The target was an alpha/beta family hydrolase from Teredinibacter turnerae.

Target sequence: MSDTCTQWGEFPVIVDIPARPRALVVLAHGAGLGMDSPFMGEMASALAAAGLQVVRFEFPYMARRRRGEGKPPPNRMPVLLETWSAMIAAAREQTALPIYVAGKSMGGRAASEWLAVHSDSAVAGGIAYGYPFHPPAKPDSLRTAHLSGLQKPLLILQGTRDPFGKPQEVTGYDLGAHTNVMWLDSGDHDYKPLKKSGRTQLQLIAEAASASATFVQTTSR

Starting minibinder sequence: MDSILLVDSPESGKSAYLVEDSVVITDNNDDDDDDDFFFVVSIDLDDPESSLFNLFSLARNTGGFDKDELRDLFDALFEALDARR

Computed backbone of the complex, before any changes:
């Protein structure tokens, strides 16, 4: 369970606060589950243990589901980007720390698109947990065009078994000069490794959080 | 990368596919550049009980497949996995 549940601007948020935060990570959920899913909770906790303050929020469609207003489909990209802008403005009112935009799957892709459109913003960089490079059944339908010219640093933390993009595919993509991909051995799209690997999902989440902290340390100025 | 259709649900507007060791649930008619709705559950044959429970839970609760569609999904999955042996 996260440290606190409160309101930043118009957003109900969950905030995880380490003793001496070096940066604020604004962490978006993926398409199917909200900000308090097991993955989101474990990732936020691991990031906080690595010295990063984390705020989790929900996009409008997910907030509607939480209020019991049906099961609307995920918002389309323009609404996701508008929401990112509003959430970053709310976060800036709460902290003077360097701000990173981050997200799981869809949320991470939206963060990277936001960075591409807002290259002159004060946001320090982005982090994607399980980037959806292509739909698994449509490997030629890439979601990378905006990355080739991206000016802000982006870290992609990807499981080697992630059907949205595997090492042998991704090494051939043009991700631009400021995107780095780090591979989590045996991890699937949720960072779950094969049982025979001898590793656990929590170990892969901890590795991703440690890599995030290193990325923040090297890219914040 | 091979994909095998497991179930196609006109009523829920979703389909499920097997892609390598993962079951993918997606919208039937969304062919634009935006990947709006998508679930993935990996199948680990060394831990099948946990994998299949996760698949059932997500397919029913988030994918919106009814009981008959869930039966078809699992029948097709087991047939596809048997064919790979």
């Amino acid at each position: 369970m996260s440290d606190t549940c409160t309101q930043w601007g118009e957003f109900p948020v969950i905030v995880d606060i380490p003793a001496r935060p070096r940066a604020l990570v604004v962490l978006a959920h993926g398409a199917g589950l909200g900000m308090d899913s097991p993955f989101m909770g474990e990732m936020a906790s691991a990031l906080a243990a690595a010295g990063l303050q984390v705020v989790r929020f929900e996009f409008p469609y997910m907030a509607r589901r939480r209020r019991g207003e049906g099961k609307p489909p995920p918002n389309r990209m323009p609404v996701l980007l508008e929401t990112w802008s509003a959430m970053i403005a709310a976060a800036r009112e709460q902290t003077a720390l360097p701000i990173y935009v981050a997200g799981k799957s869809m949320g991470g892709r939206a963060a990277s698109e936001w960075l591409a459109v807002h290259s002159d913003s004060a946001v320090a960089g982005g982090i994607a947990y399980g980037y959806p490079f292509h739909p698994p059944a449509k490997p030629d339908s890439l979601r990378t065009a905006h990355l080739s010219g991206l000016q802000k640093p982006l870290l992609i933390l990807q499981g080697t078994r992630d059907p949205f993009g595997k090492p042998q595919e991704v090494t051939g993509y043009d991700l631009g000069a400021h995107t780095n991909v780090m591979w989590l051995d045996s991890g699937d799209h949720d960072y779950k490794p094969l049982k025979k690997s001898g590793r656990t999902q929590l170990q892969l989440i901890a590795e991703a959080a440690s890599a995030s902290a290193t990325f923040v340390q090297t890219t914040s100025r | 990368m091979d994909s095998i259709l497991l179930v196609d649900s006109p009523e829920s507007g979703k389909s499920a596919y097997l892609v390598e060791d993962s079951v993918v649930i997606t919208d039937n008619n969304d062919d634009d550049d935006d990947d709006d709705f998508f679930f993935v559950v990996s199948i680990d044959l060394d831990d099948p009980e946990s994998s299949l429970f996760n698949l059932f839970s997500l397919a029913r609760n988030t994918g919106g497949f009814d009981k008959d569609e869930l039966r078809d999904l699992f029948d097709a999955l087991f047939e596809a996995l048997d064919a790979r042996r």

All structures and binding changes described here were computed predictions, not measurements.

The first step changed the binder's Glu20 to Arg and Asp46 to Glu. Glu20 had formed a salt bridge with target Lys166, while Asp46 had grazed target Lys195 and Lys196. With these edits applied, predicted binding was reduced. Glu46 reached Lys196, but Arg20 put a positive charge beside Lys166, probably turning attraction into repulsion.

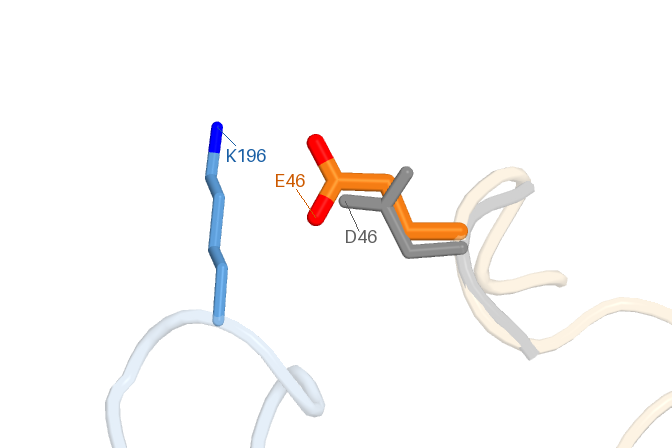
Asp46 to Glu near target Lys196, with the old side chain gray, the new one orange and target residues blue. Only one of the repeated predictions is pictured each time, with dashes for its possible hydrogen bonds; the description keeps to bonds found in a majority of the models.

Next came binder Val40 to His and Asp44 to Val. Val40 had rested on target Pro163 and Phe164; Asp44 had touched target Leu194 and hydrogen-bonded to the Lys195 backbone. The modelled mutant looked like a large step backward. It had no reliable placement, leaving the cause uncertain, although valine's side chain cannot make that hydrogen bond.

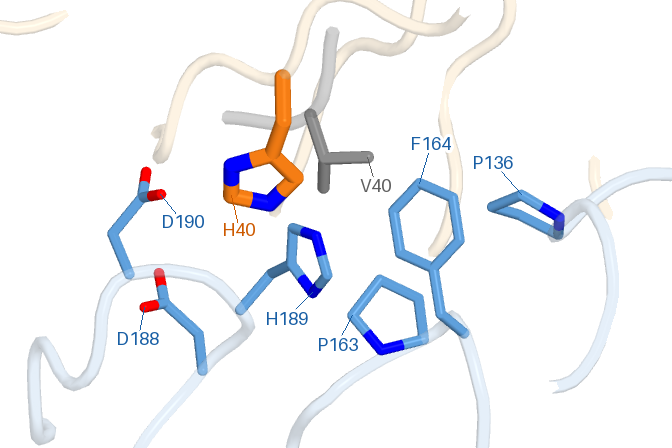
Val40 to His among target Pro163, Phe164 and His189.

Binder Phe38 to Leu was paired with Val40 to Ile. Phe38 had covered target Pro135, Pro136 and Phe164, the last shared with Val40. Against the parent sequence, the pair was predicted to tie. Leu38 gave up those contacts but made a backbone hydrogen bond with target Gly32, while Ile40 added target His189. Gains and losses may have cancelled.

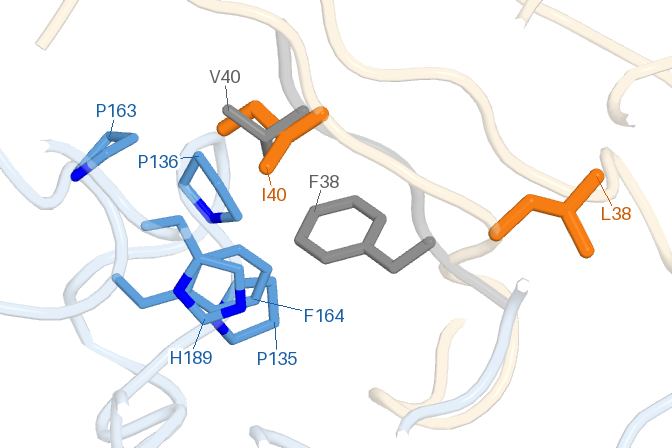
Val40 to Ile and Phe38 to Leu near target Pro135, Pro163, Phe164 and His189.

The next step took binder Asp31 to Glu and Asp36 to Phe. Asp31 had lacked a lasting partner, and Asp36 had only brushed target Pro74. Computed binding was maintained. Glu31 skimmed target Lys138, which gained a salt bridge to binder Asp30, but the Phe36 ring found no stable contact and presumably buried little.

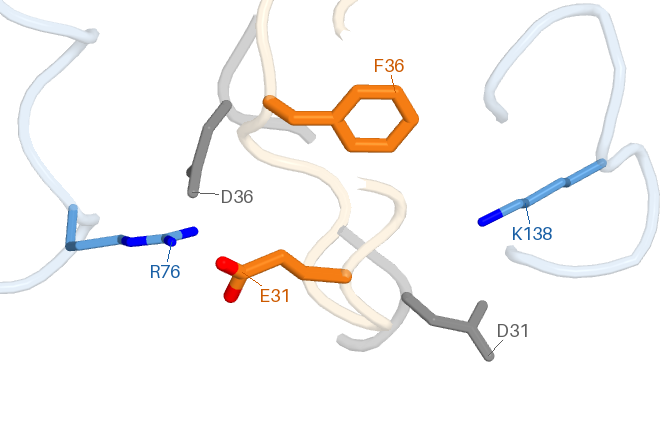
Asp36 to Phe and Asp31 to Glu, with target Arg76 and Lys138.

Binder Asp31 to Ser then accompanied Phe38 to Tyr, replacing an unengaged loop residue and the ring over target Pro135, Pro136 and Phe164. In the prediction, the mutant looked like a wash. Ser31 stayed free, and Tyr38 kept Pro135 and Phe164, suggesting that the added hydroxyl was tolerated.

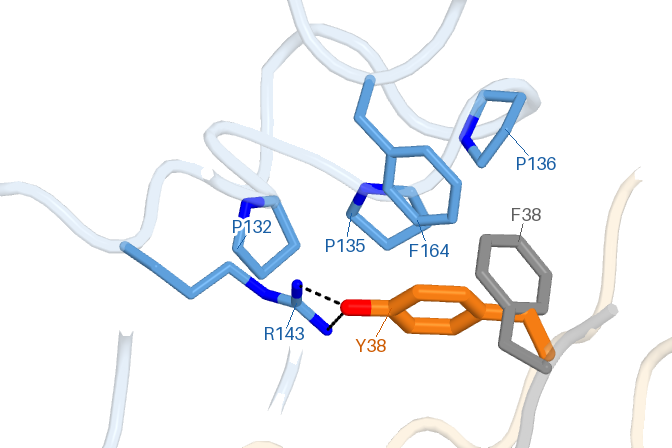
Phe38 to Tyr beside target Pro135, Pro136 and Phe164.

On adjacent binder strands, Asp27 to Tyr was combined with Asp35 to Phe. Asp27 had made no consistent contact, and Asp35 had only approached target Arg109, Pro135 and Arg143. The pair won on predicted binding and became the parent sequence. Both rings settled against target Pro73 and Pro74, with Phe35 also meeting Arg76. Aromatic faces stack well on proline, which may explain their joint benefit.

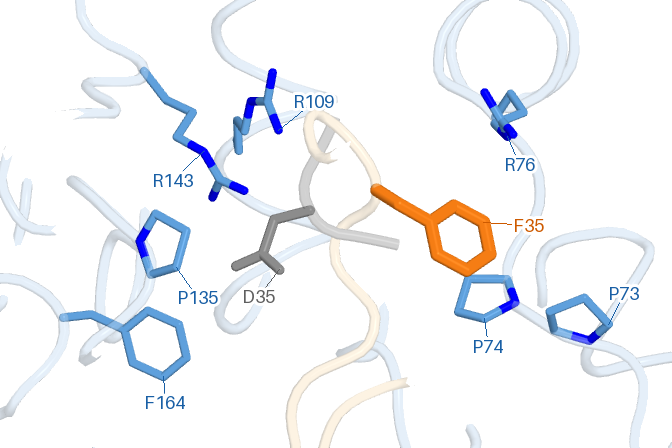
Asp35 to Phe with target Pro73, Pro74, Arg76 and Arg109.

Binder Asp32 to Phe and Phe37 to Val followed. Asp32 had formed a salt bridge with target Arg76, and Phe37 had leaned on target Pro74. With both applied, expected binding was essentially unchanged. Phe32 lay against Arg76 and Val37 met target Phe164, while binder Phe35 left Pro74. The variant seemed to trade contacts of similar worth and was not kept.

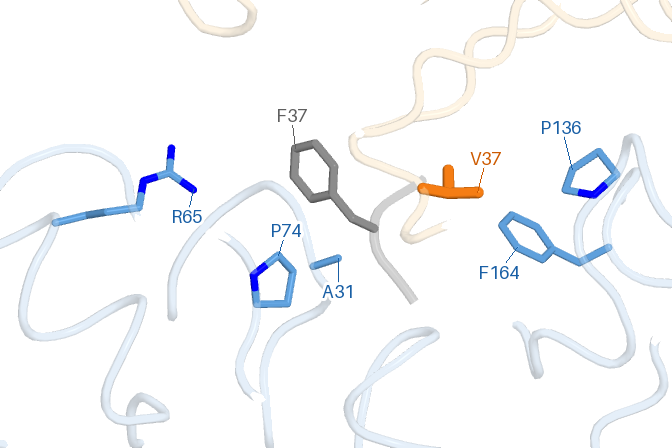
Phe37 to Val with target Pro74 and Phe164.

In the binder's helix, the edits were Asn54 to Val and Thr62 to Asp. Asn54 had grazed target Lys192, and Thr62 had touched target Gly32. The computed result was a draw. Val54 stayed marginal, and Asp62 only brushed target Arg65 and Lys71. Binder Ser42 lost its hydrogen bonds to target Arg161 and Asp188, hinting that these were dispensable here.

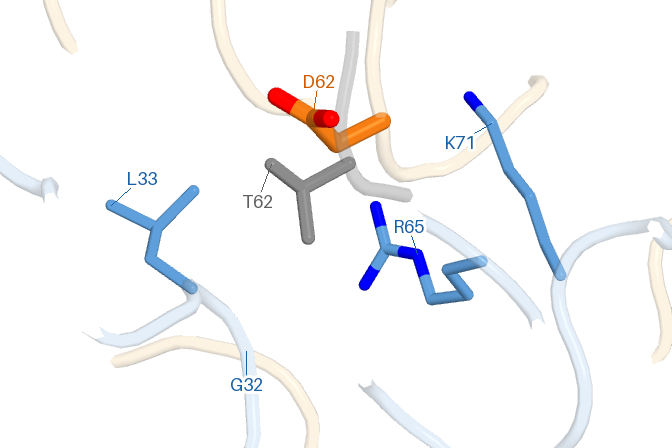
Thr62 to Asp near target Gly32, Arg65 and Lys71.

Another step joined binder Thr26 to Ile with Phe37 to Val. Thr26 had had no regular partner, while Phe37 had contacted target Pro74. This variant was predicted to beat the parent sequence and replaced it. The binder repositioned, with Ile26 against target Pro136 and Phe164, Val37 against Phe164 and His189, and binder Ser3 and Tyr17 reaching Pro136. Branched hydrocarbons plausibly suited this nonpolar patch. Val37 had appeared earlier without a gain, but neither edit was tested alone.

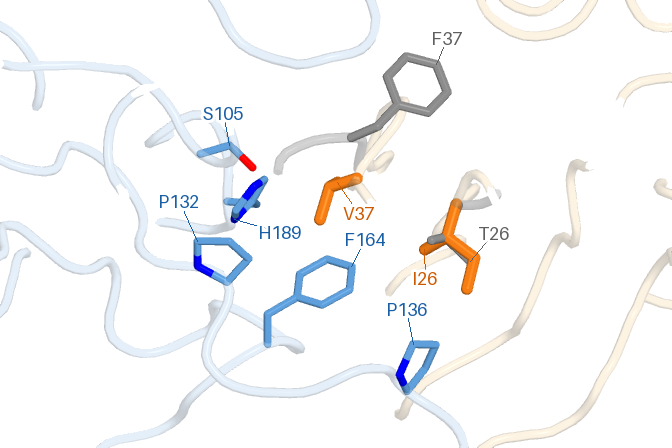
Phe37 to Val and Thr26 to Ile near target Pro136, Phe164 and His189, with the old binder laid onto the new pose.

Binder Val40 to Thr was then tried with Phe53 to Arg. Val40 had by now touched target Pro163, Phe164 and His189, whereas Phe53 had lain outside the interface. Predicted binding held level. Arg53 remained uninvolved, and Thr40 retained Phe164 and His189, probably because threonine closely matches valine's shape.

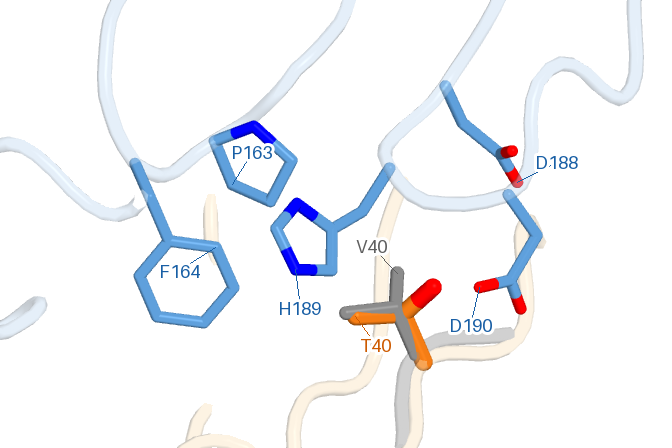
Val40 to Thr among target Pro163, Phe164 and His189.

The following edits were binder Asp33 to Glu and Phe35 to Asn. Asp33 had paired with target Lys138, and in the new pose Phe35 had nestled among target Pro132, His134, Pro135, Arg143 and Phe164. The mutant looked like a major setback in the model. The binder moved, Glu33 paired with target Arg76, and Asn35 met target Met106. A small polar amide probably could not replace the ring in its pocket.

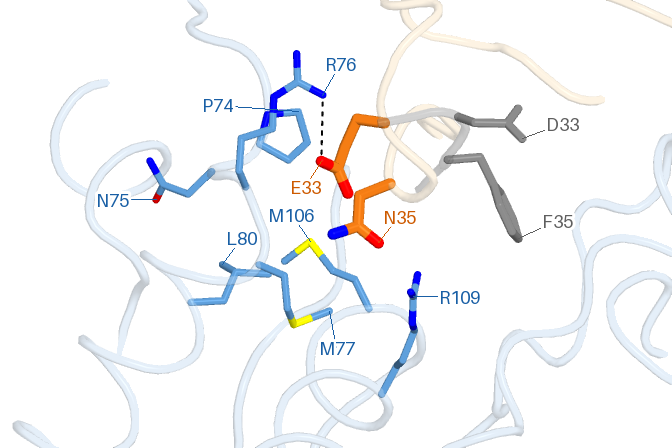
Phe35 to Asn and Asp33 to Glu near target Arg76 and Met106.

Binder Ile26 to Met came with Thr62 to Gly. Ile26 had contacted target Pro136 and Phe164, and Thr62 target Leu33. Against the parent sequence, the pair lost on predicted binding. In an altered pose, Met26 merely grazed target Ala137 and Gly62 target Arg65. Flexible methionine may have fitted less snugly, or glycine may have loosened the helix.

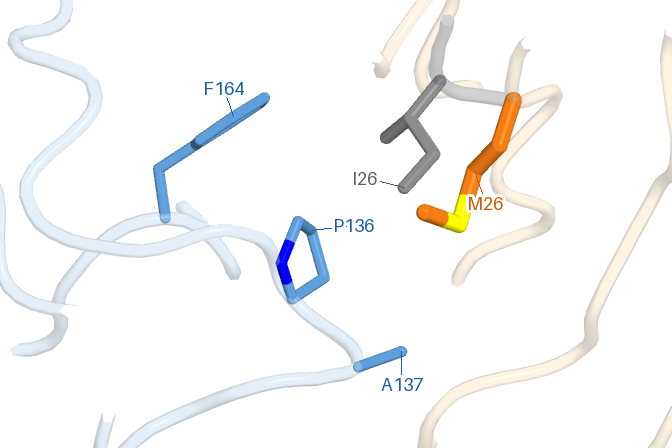
Ile26 to Met beside target Pro136, Ala137 and Phe164.

The next step made binder Val40 to Tyr and Ser42 to Trp. Val40 had sat against target Pro163, Phe164 and His189, and Ser42 had hydrogen-bonded to target Arg161 and Asp188. With these applied, predicted binding fell sharply. No trustworthy pose emerged, so crowding by the large rings was only a plausible explanation.

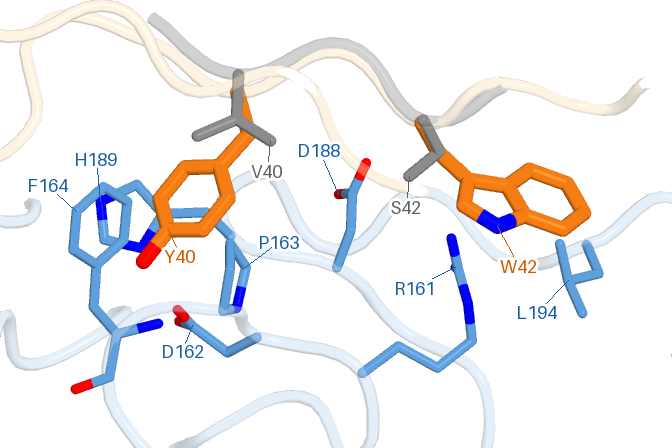
Val40 to Tyr and Ser42 to Trp near target Arg161, Phe164 and Asp188, with the variant laid onto the earlier design's pose.

Binder Ser3 to Ile was coupled with Val37 to Leu. Ser3 had hydrogen-bonded to the backbone of target Pro136, and Val37 had touched target Phe164 and His189. The modelled mutant looked much poorer. Ile3, lacking a hydroxyl, lay against target Ala137, while Leu37 only skimmed target Ala31 and Gly32. Binder Ile26 also left Phe164, suggesting a wider disruption of the fit.

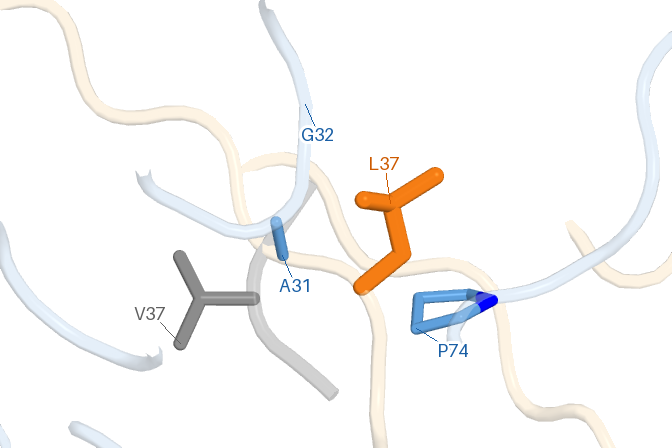
Val37 to Leu near target Ala31, Gly32 and Pro74, with the old binder laid onto the new pose.

Then came binder Phe35 to Met and Asp44 to Gly. Phe35 had occupied the pocket around target His134 and Pro135, and Asp44 had held target Leu194 and the Lys195 backbone. The pair was predicted to lose heavily. Met35 touched target Lys138 and made a backbone hydrogen bond with target Arg143, while Gly44 disengaged. Losing either anchor could have been responsible.

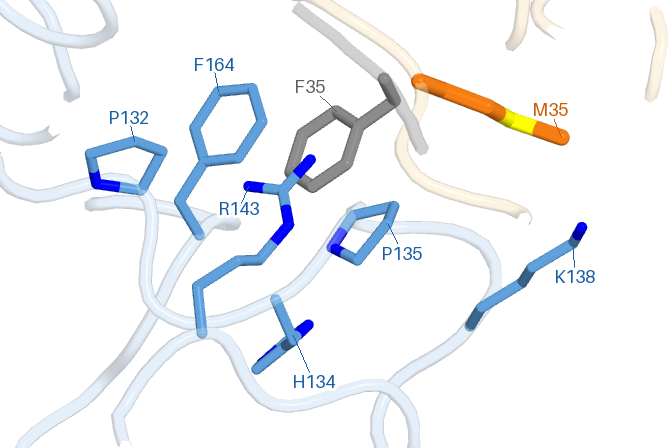
Phe35 to Met with target His134, Pro135, Lys138 and Arg143.

Binder Glu20 to Asp was combined with Val37 to Met. Glu20 had lain along target Lys166 in a salt bridge, and Val37 against target Phe164 and His189. Computed binding was greatly reduced. Asp20 preserved the salt bridge, but the binder shifted and Met37 went to target Pro74. The longer side chain perhaps did not fit valine's site.

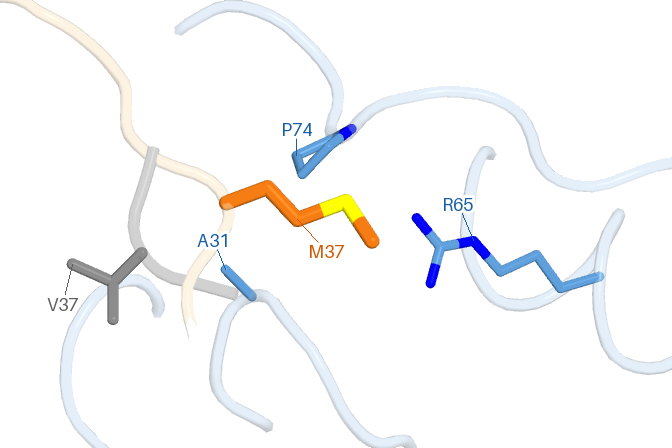
Val37 to Met near target Ala31, Arg65 and Pro74, with the old binder laid onto the new pose.

A further step applied binder Val37 to Phe and Thr62 to Gly, at the positions touching target Phe164 and His189, and target Leu33, respectively. The mutant looked like a step backward in the prediction. Phe37 reached target Pro135, Pro136 and Phe164, but Gly62 lost contact, and the repositioned binder withdrew Ser3 and Tyr17 from Pro136. The ring may have forced that move, although Gly62 had also featured in an earlier loss.

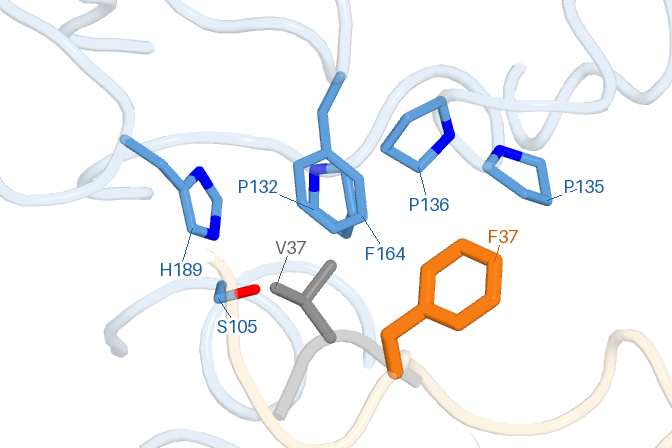
Val37 to Phe among target Pro135, Pro136, Phe164 and His189.

The best design carried Thr26 to Ile, Asp27 to Tyr, Asp35 to Phe and Phe37 to Val. It was predicted to bind far better than the starting design, with a confidently modelled interface.

Final sequence: MDSILLVDSPESGKSAYLVEDSVVIIYNNDDDDDFDVFFVVSIDLDDPESSLFNLFSLARNTGGFDKDELRDLFDALFEALDARR

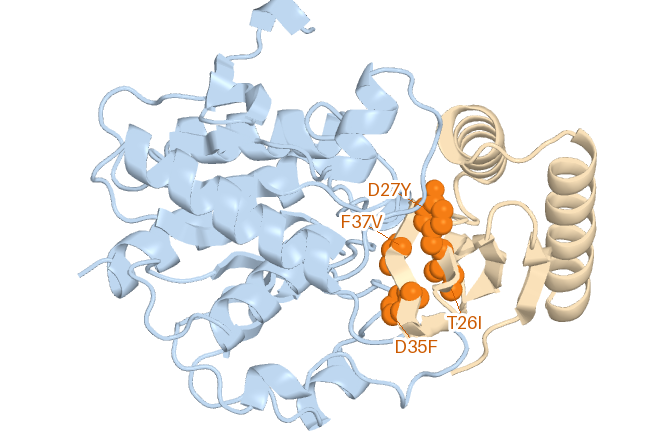
The whole final complex, with the target pale blue, the binder pale orange and side chains that differ from the start as orange spheres.

The predictions favored nonpolar coverage of this target's prolines and Phe164, though paired edits left individual contributions uncertain. That meant an aromatic ring at binder position 35 for the pocket by target His134 and Pro135, another at 27 for target Pro73 and Pro74, and compact branched side chains at 26, 37 and 40 around target Phe164. Position 40 also accepted Ile or Thr. Around this core, the favored design kept binder Ser3 and Asp44 hydrogen-bonded to the target backbone, and binder acids at 20, 21 and 31 to 34 facing target lysines and arginines. The predictions argued against variants with a positive charge at binder position 20, rings at 40 and 42, residues larger than Val at 37 once Ile26 was present, glycine at 62, or the loss of Phe35 or Asp44.